Mutating a nanobody against a Bacillales DNA-entry nuclease

The nanobody covered a patch of helices and flanking loops on a DNA-entry nuclease from Bacillales, where tyrosines and leucines lay among charged side chains. The structures here were modelled, so every effect on binding is a prediction, not a measurement.

Target, possibly one domain of the protein: MEVQYDMQGRMKYHPDYHPNHKKPYTTKELAYICKYYGFGKVKGIALSLGRTETTIRQLVNALRKNGTFEKYKAMRDE

Starting binder: QVQLQESGGGLVQAGGSLRLSCAASGSTSSILGMGWYRQAPGKQREFVAISFLERINYAGSVKGRFTISRDNAKNTVYLQMNSLEPEDTAVYYCNVVTLRRQYWGQGTQVTVSA

The two are predicted to dock like this:
């Protein structure tokens, strides 16, 4: 399968780069995502987790809407 | 703080192999992932591979040729690079990810001659 990109230059789903697509997130993964999330940071998060940037952005949007984003962002911040 | 020590780079002919090592010391109990990026002259740093939690991810260009492994008792990550091509020539950087921040090694040069 060839690597493909969307209109914003983000890599579309590719099984060699996104082996964890559709798998559930662990609590440590959610904390990592929420602590690191920011401008210019999503590509690195996606590569570390083997997921697409779009999936990471959609997850963060959902966590903000359900009020849990800040909980994960503060986790293990001692 | 986490300190990183990289080793294993060098000059090799096309088709050859090298094994990179990166040992982490200091506050290592919070490490989530250990992996490798590389940067060729005039190019942006690109992802190579990472062992993150219980999962391993590779860049498509190295999958099947490179193998990442991790010795958690030694807090050391390895990159076995087989079937090297001139296009693999780059400075390879160890990357260590914790919940608070990530750390980068000093870089080790890998040069693959035709």
């Amino acid at each position: 399968m060839e690597v493909q990109y969307d209109m914003q230059g983000r890599m579309k789903y590719h099984p060699d780069y996104h082996p964890n697509h559709k798998k559930p997130y662990t609590t440590k993964e959610l904390a990592y995502i929420c602590k690191y999330y920011g401008f210019g940071k999503v590509k690195g998060i996606a590569l570390s987790l083997g997921r697409t940037e779009t999936t990471i952005r959609q997850l963060v949007n959902a966590l903000r809407k359900n009020g849990t984003f800040e909980k994960y962002k503060a986790m293990r911040d001692e | 703080q986490v300190q990183l020590q990289e080793s294993g780079g060098g000059l090799v002919q096309a088709g050859g192999s090298l094994r990179l090592s990166c040992a982490a010391s200091g506050s290592t109990s919070s490490i989530l992932g250990m992996g490798w990026y590389r940067q060729a002259p005039g190019k942006q740093r690109e992802f190579v591979a990472i062992s993150f939690l219980e999962r391993i991810n590779y860049a498509g260009s190295v999958k099947g040729r490179f193998t990442i492994s991790r010795d958690n008792a030694k807090n050391t990550v390895y990159l076995q690079m087989n079937s090297l091509e001139p296009e693999d020539t780059a400075v390879y950087y160890c990357n260590v990810v914790t919940l608070r921040r990530q750390y980068w090694g000093q870089g080790t040069q890998v040069t693959v001659s035709a």

It seemed that p.Thr98Arg, in the binder's CDR3 loop, left predicted affinity far lower. Thr98 had hydrogen-bonded through its backbone to target Tyr36. Arginine could in principle do the same, so that contact did not explain why the variant lacked a reliable pose.

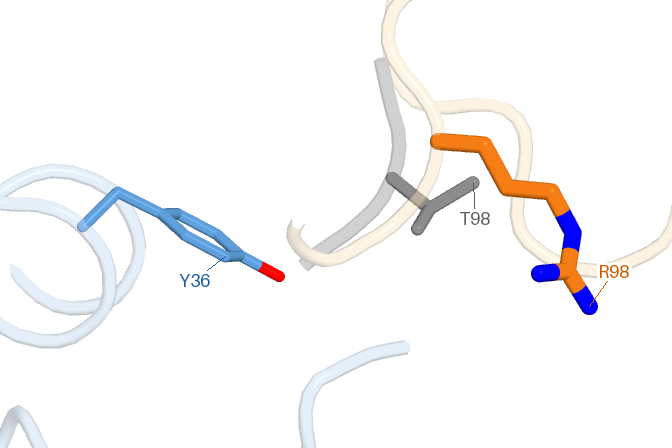
Binder p.Thr98Arg beside target Tyr36, with the old side chain gray, the new one orange and target residues blue. Each close-up shows one of several predicted models, with close polar atoms joined by dashes; the text follows the consensus of the predictions, so the two can differ.

Applied to the starting binder, p.Arg55Trp + p.Arg100Lys yielded a far looser predicted binder that could not be placed with confidence. In CDR2, Arg55 had formed a salt bridge with target Glu29 and a hydrogen bond to target Asn20, whereas Arg100 only grazed the target. Losing the charge pair was a plausible cost.

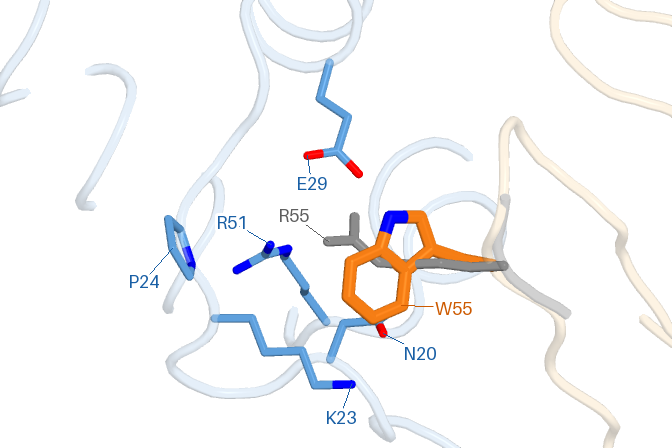
Binder p.Arg55Trp, laid onto the earlier pose, near target Asn20, Glu29 and Arg51.

After p.Leu53Met, the binder showed a predicted loss in affinity relative to the start. Methionine lay against target Lys28 and Glu29 just as leucine had, and new contacts appeared elsewhere, leaving the loss unexplained.

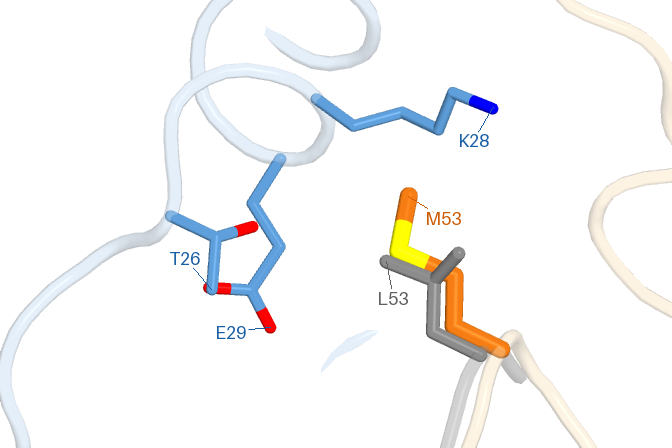
Binder p.Leu53Met with target Thr26, Lys28 and Glu29.

In silico, p.Leu32Ile + p.Thr98Arg lowered affinity sharply and left the pose uncertain. Binder Leu32, in CDR1, had rested on target Tyr32. Isoleucine branches closer to the backbone, but its effect was unclear because p.Thr98Arg alone had already hurt this binder.

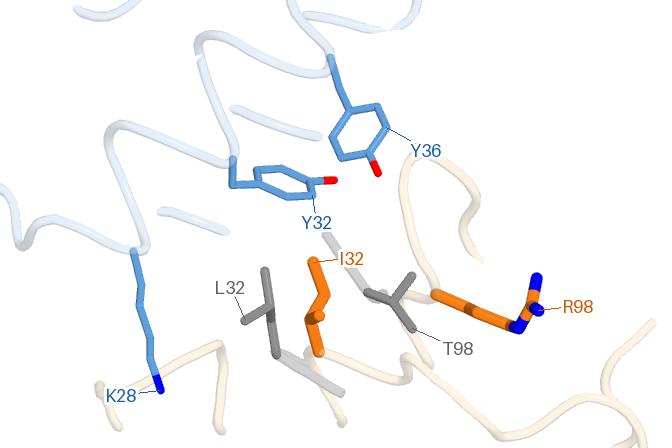
Binder p.Leu32Ile + p.Thr98Arg with target Lys28, Tyr32 and Tyr36.

It appeared that p.Phe52Trp + p.Leu99Gly left computed affinity much lower, with no trustworthy pose. Binder Phe52 had covered target Tyr32, Ser48 and Leu49, and Leu99 had met target Ala31, Tyr32 and Lys35. Enlarging one side chain while removing the other probably disturbed the packing around that tyrosine.

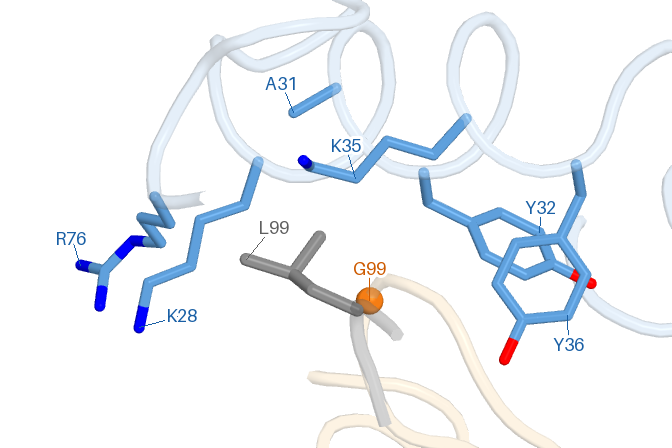
Binder p.Leu99Gly, laid onto the earlier pose, near target Ala31, Tyr32 and Lys35.

The pair p.Leu32Gln + p.Arg100Asn gave a much looser predicted binder whose placement was unresolved. Glutamine put a polar amide where leucine had touched target Tyr32, and asparagine removed a charge at the rim. Either could have contributed.

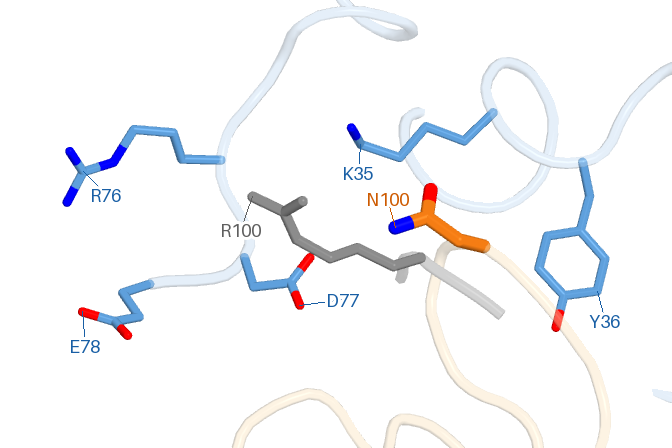
Binder p.Arg100Asn near target Tyr36, Asp77 and Glu78.

After p.Phe52Leu, modelled affinity fell below that of the start. Leucine still reached target Tyr32 and Ser48 but no longer Leu49, and binder Leu32 and Gln102 also lost contacts. The smaller side chain apparently filled this site less well than the ring.

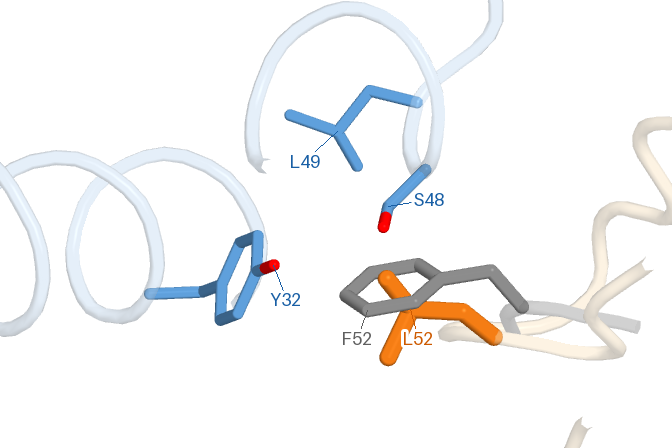
Binder p.Phe52Leu with target Tyr32, Ser48 and Leu49.

In silico, p.Val97Tyr + p.Arg100Gln reduced affinity greatly, and no dependable complex emerged. Binder Val97 had sat against target Tyr32, where a bulky ring may not have fitted, although the charge lost at position 100 could also have mattered.

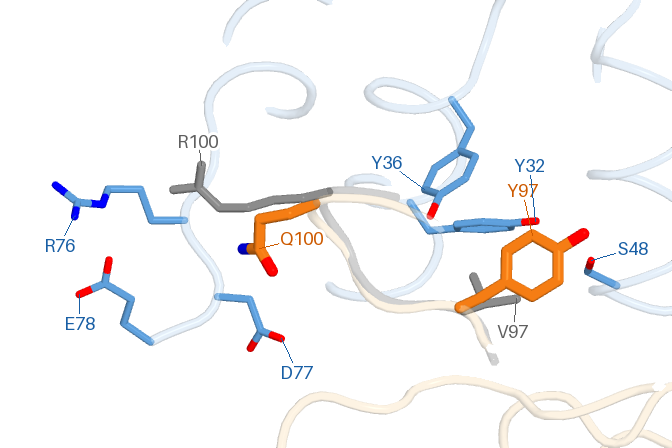
Binder p.Val97Tyr + p.Arg100Gln near target Tyr32, Tyr36 and Asp77.

It seemed that p.Leu53Glu + p.Ala59Tyr left predicted affinity higher. Binder Ala59 had scarcely reached target Tyr17, whereas Tyr59 packed against it. Glu53 stayed against target Lys28, a plausible partner for an acid. Binder Arg55 gained contacts with target Lys23 and Pro24, while Gly60 lost its backbone hydrogen bond to target Tyr17. Neither mutation was tested alone, and both were carried forward in the best design so far.

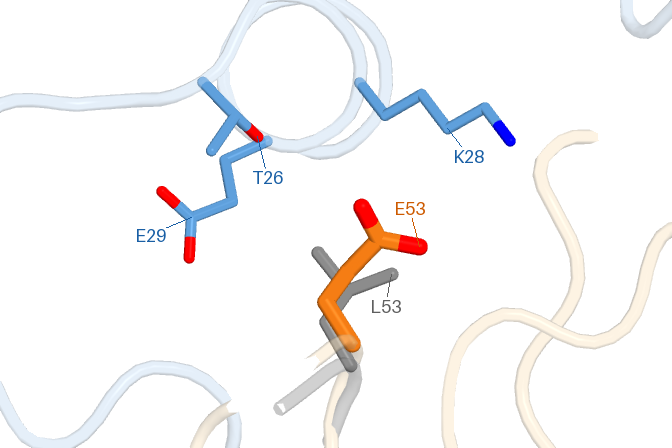
Binder p.Leu53Glu with target Thr26, Lys28 and Glu29.

Applied to this new design, p.Ile50Pro + p.Leu99Phe yielded a far weaker predicted binder without a settled pose. Binder Ile50 had touched target Ser48, and proline, lacking a backbone NH, may have distorted its strand. Phenylalanine may also have fitted poorly in the space that binder Leu99 had occupied.

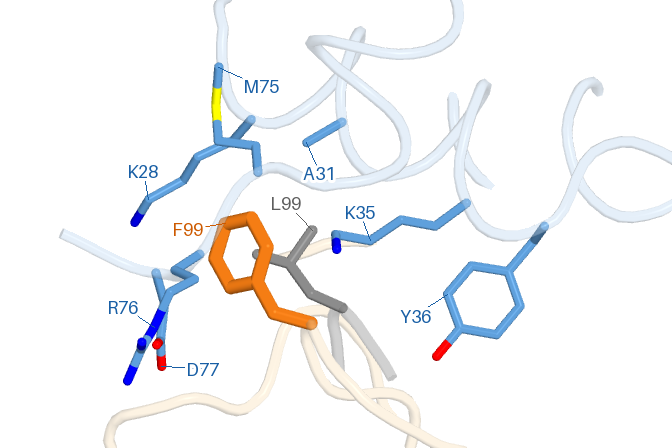
Binder p.Leu99Phe near target Ala31, Lys35 and Asp77.

After p.Ser30Leu + p.Asn57Tyr, the binder showed a large predicted loss in affinity and could not be positioned reliably. Ser30 had been peripheral, but Asn57 had nestled against target Pro19 and Gly50, hydrogen-bonding to target Asn20 and the Ser48 backbone. Tyrosine was perhaps too large for that niche.

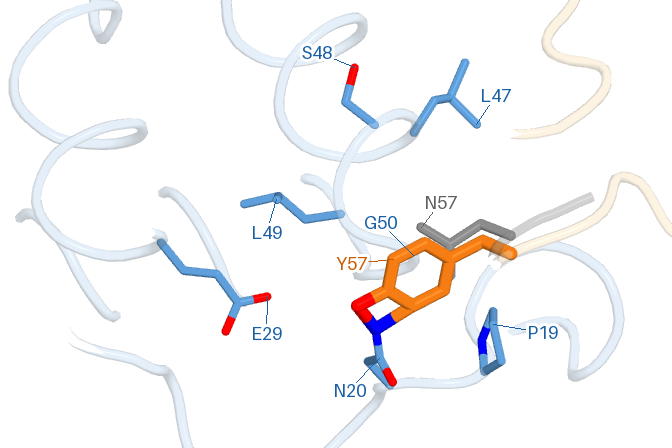
Binder p.Asn57Tyr near target Pro19, Asn20, Ser48 and Gly50.

In silico, p.Glu53Tyr + p.Tyr59Leu cut affinity steeply and left the binding mode in doubt. It replaced both recently adopted residues, suggesting that the acid beside target Lys28, the ring against target Tyr17, or both had been useful.

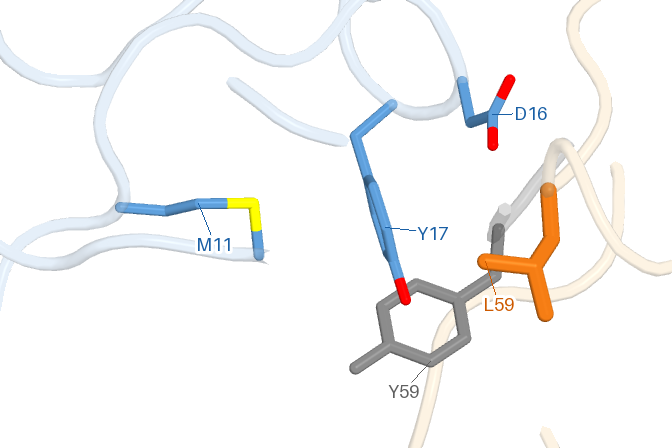
Binder p.Tyr59Leu with target Met11, Asp16 and Tyr17.

It appeared that p.Asn57Ser left modelled affinity higher. Serine kept the contact with target Pro19 and hydrogen-bonded to the backbone of target Leu47, replacing the bonds to Asn20 and Ser48. Although some packing was lost elsewhere, a short hydroxyl side chain seemingly suited this niche better. The mutation joined the best design so far.

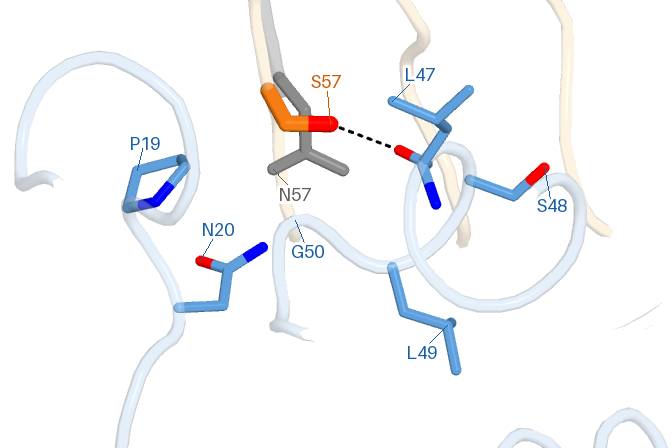
Binder p.Asn57Ser near target Pro19, Asn20, Leu47 and Ser48.

Added to that design, p.Phe52Gln + p.Arg55His produced a far looser predicted binder with no convincing pose. Glutamine removed the ring lying against target Tyr32 and Leu49. Histidine, shorter than arginine and mostly neutral, was unlikely to preserve the salt bridge to target Glu29.

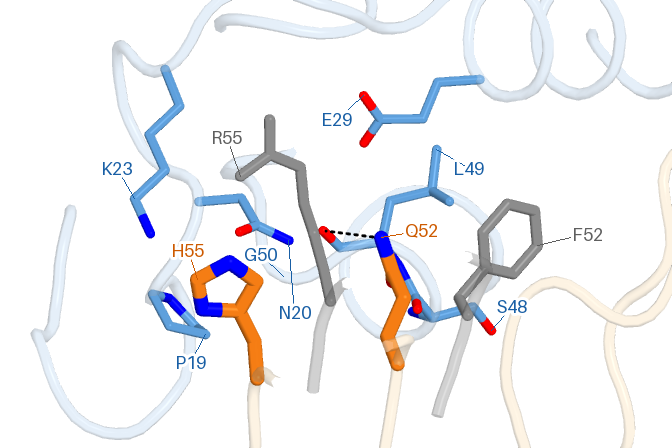
Binder p.Phe52Gln + p.Arg55His near target Asn20, Glu29 and Leu49.

After p.Phe52Trp + p.Arg100Gln, predicted affinity dropped relative to the best design so far. Trp52 retained packing on target Tyr32 and Leu49 and hydrogen-bonded to the target Ser48 backbone, while Gln100 remained marginal. However, binder Ser57 lost its hold on target Pro19 and Leu47, so the larger ring may have gained at a neighbour's expense.

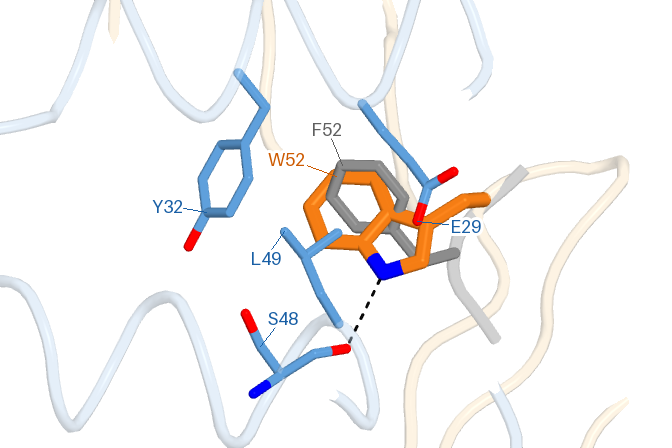
Binder p.Phe52Trp with target Glu29, Tyr32, Ser48 and Leu49.

In silico, p.Ser30Asn + p.Arg101Tyr did not appreciably alter affinity. Binder Asn30 touched target Glu78 as well as Asp77. Tyr101 kept the hydrogen bond to target Tyr36, probably because the binder's backbone made it. Neither mutation was retained.

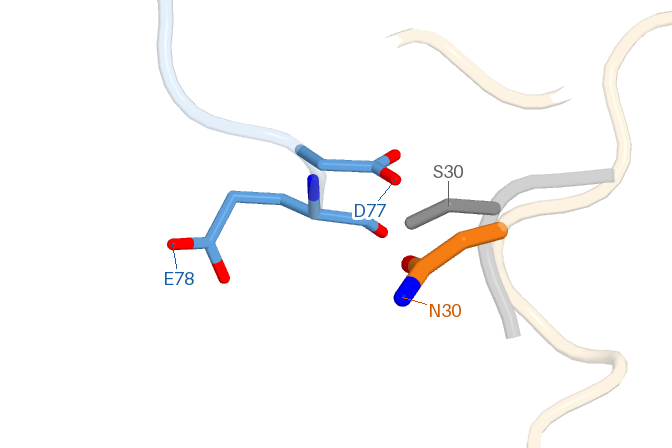
Binder p.Ser30Asn with target Asp77 and Glu78.

It seemed that p.Ile56Phe + p.Thr98Arg left computed affinity higher. Binder Arg98 kept the backbone bond to target Tyr36 and added a salt bridge with target Asp77, while Leu99 gained contact with target Met75. Phe56, like isoleucine, only brushed target Pro19 and Asn20. The salt bridge offered a plausible reason, but p.Thr98Arg had fared badly in the starting binder, so any benefit apparently depended on Phe56 or the mutations adopted earlier. Both changes were carried forward.

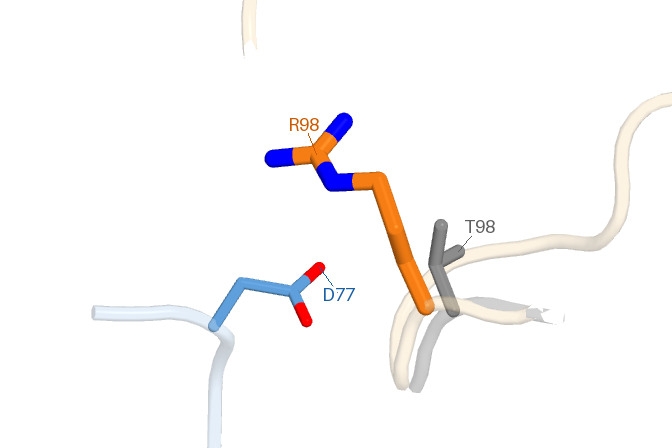
Binder p.Thr98Arg with target Asp77.

Applied to this binder, p.Leu99Ile yielded looser predicted binding. Isoleucine still met target Ala31, Arg76 and Asp77 but lost Tyr32, Lys35 and Met75. Moving the branch point probably spoiled the fit, and new hydrogen bonds involving the backbone did not compensate.

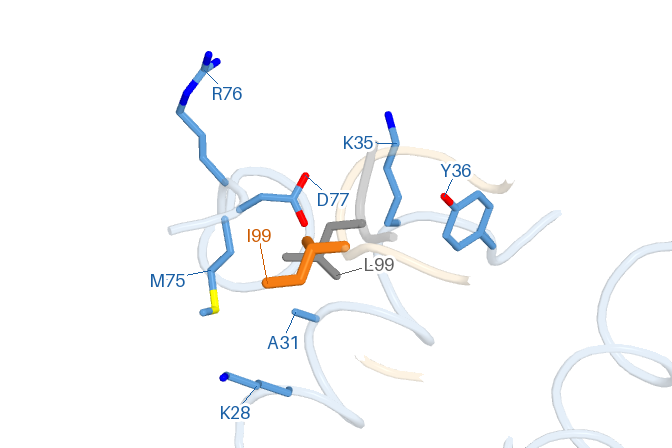
Binder p.Leu99Ile near target Ala31, Lys35, Met75 and Asp77.

After p.Arg98His + p.Leu99Tyr, the binder showed a large predicted loss in affinity. His98 lacked the salt bridge to target Asp77, and binder Arg100 lost its backbone bond to the same residue. Tyr99 no longer packed against target Tyr32, Met75 or Arg76. Both charge pairing and shape seemed to suffer.

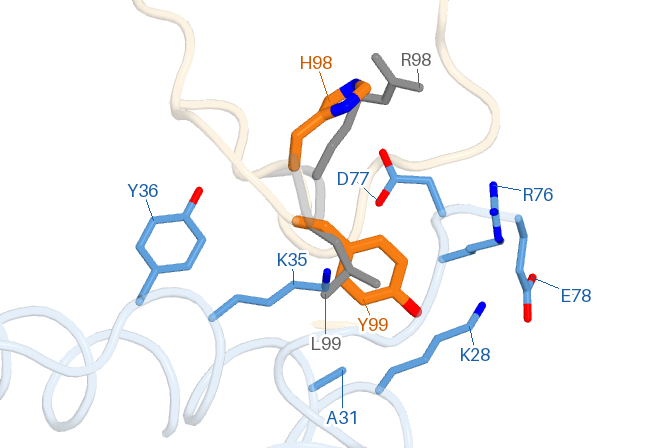
Binder p.Arg98His + p.Leu99Tyr near target Ala31, Lys35, Tyr36 and Asp77.

The best design overall carried p.Leu53Glu + p.Ile56Phe + p.Asn57Ser + p.Ala59Tyr + p.Thr98Arg. It was predicted to bind far better than the start, with a confidently modelled interface.

Final binder: QVQLQESGGGLVQAGGSLRLSCAASGSTSSILGMGWYRQAPGKQREFVAISFEERFSYYGSVKGRFTISRDNAKNTVYLQMNSLEPEDTAVYYCNVVRLRRQYWGQGTQVTVSA

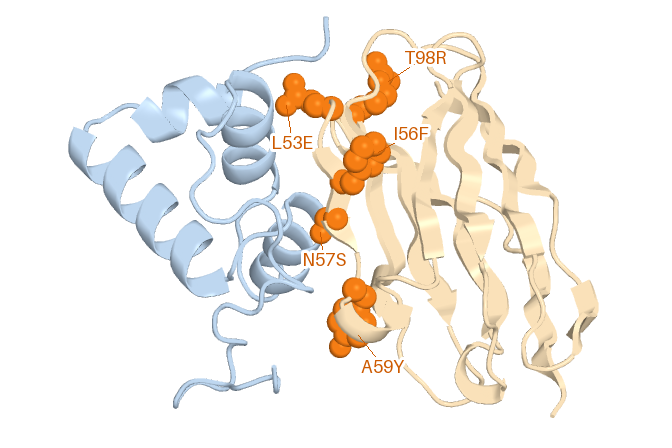
The final complex, with the target pale blue, the binder pale orange and side chains that differ from the start as orange spheres.

Taken together, the predictions favored a closely fitted hydrophobic centre, with binder Phe52, Val97 and Leu99 around target Tyr32. Even conservative single mutations at positions 52 and 99 were costly. Around that centre, they favored binder Arg55 paired with target Glu29, a small polar Ser57 reaching the target Leu47 backbone, and the combination of Glu53 beside target Lys28 with Tyr59 against target Tyr17. In that setting, and together with Phe56, they also favored Arg98 opposite target Asp77, with the CDR3 backbone bonded to target Tyr36 and Asp77. Binder positions 30 and 101 tolerated the pair of changes tried together there. The predictions argued against resizing the central side chains, removing the charge at 55, or introducing proline at 50 or a bulky ring at 57, although most of those warnings came from paired mutations.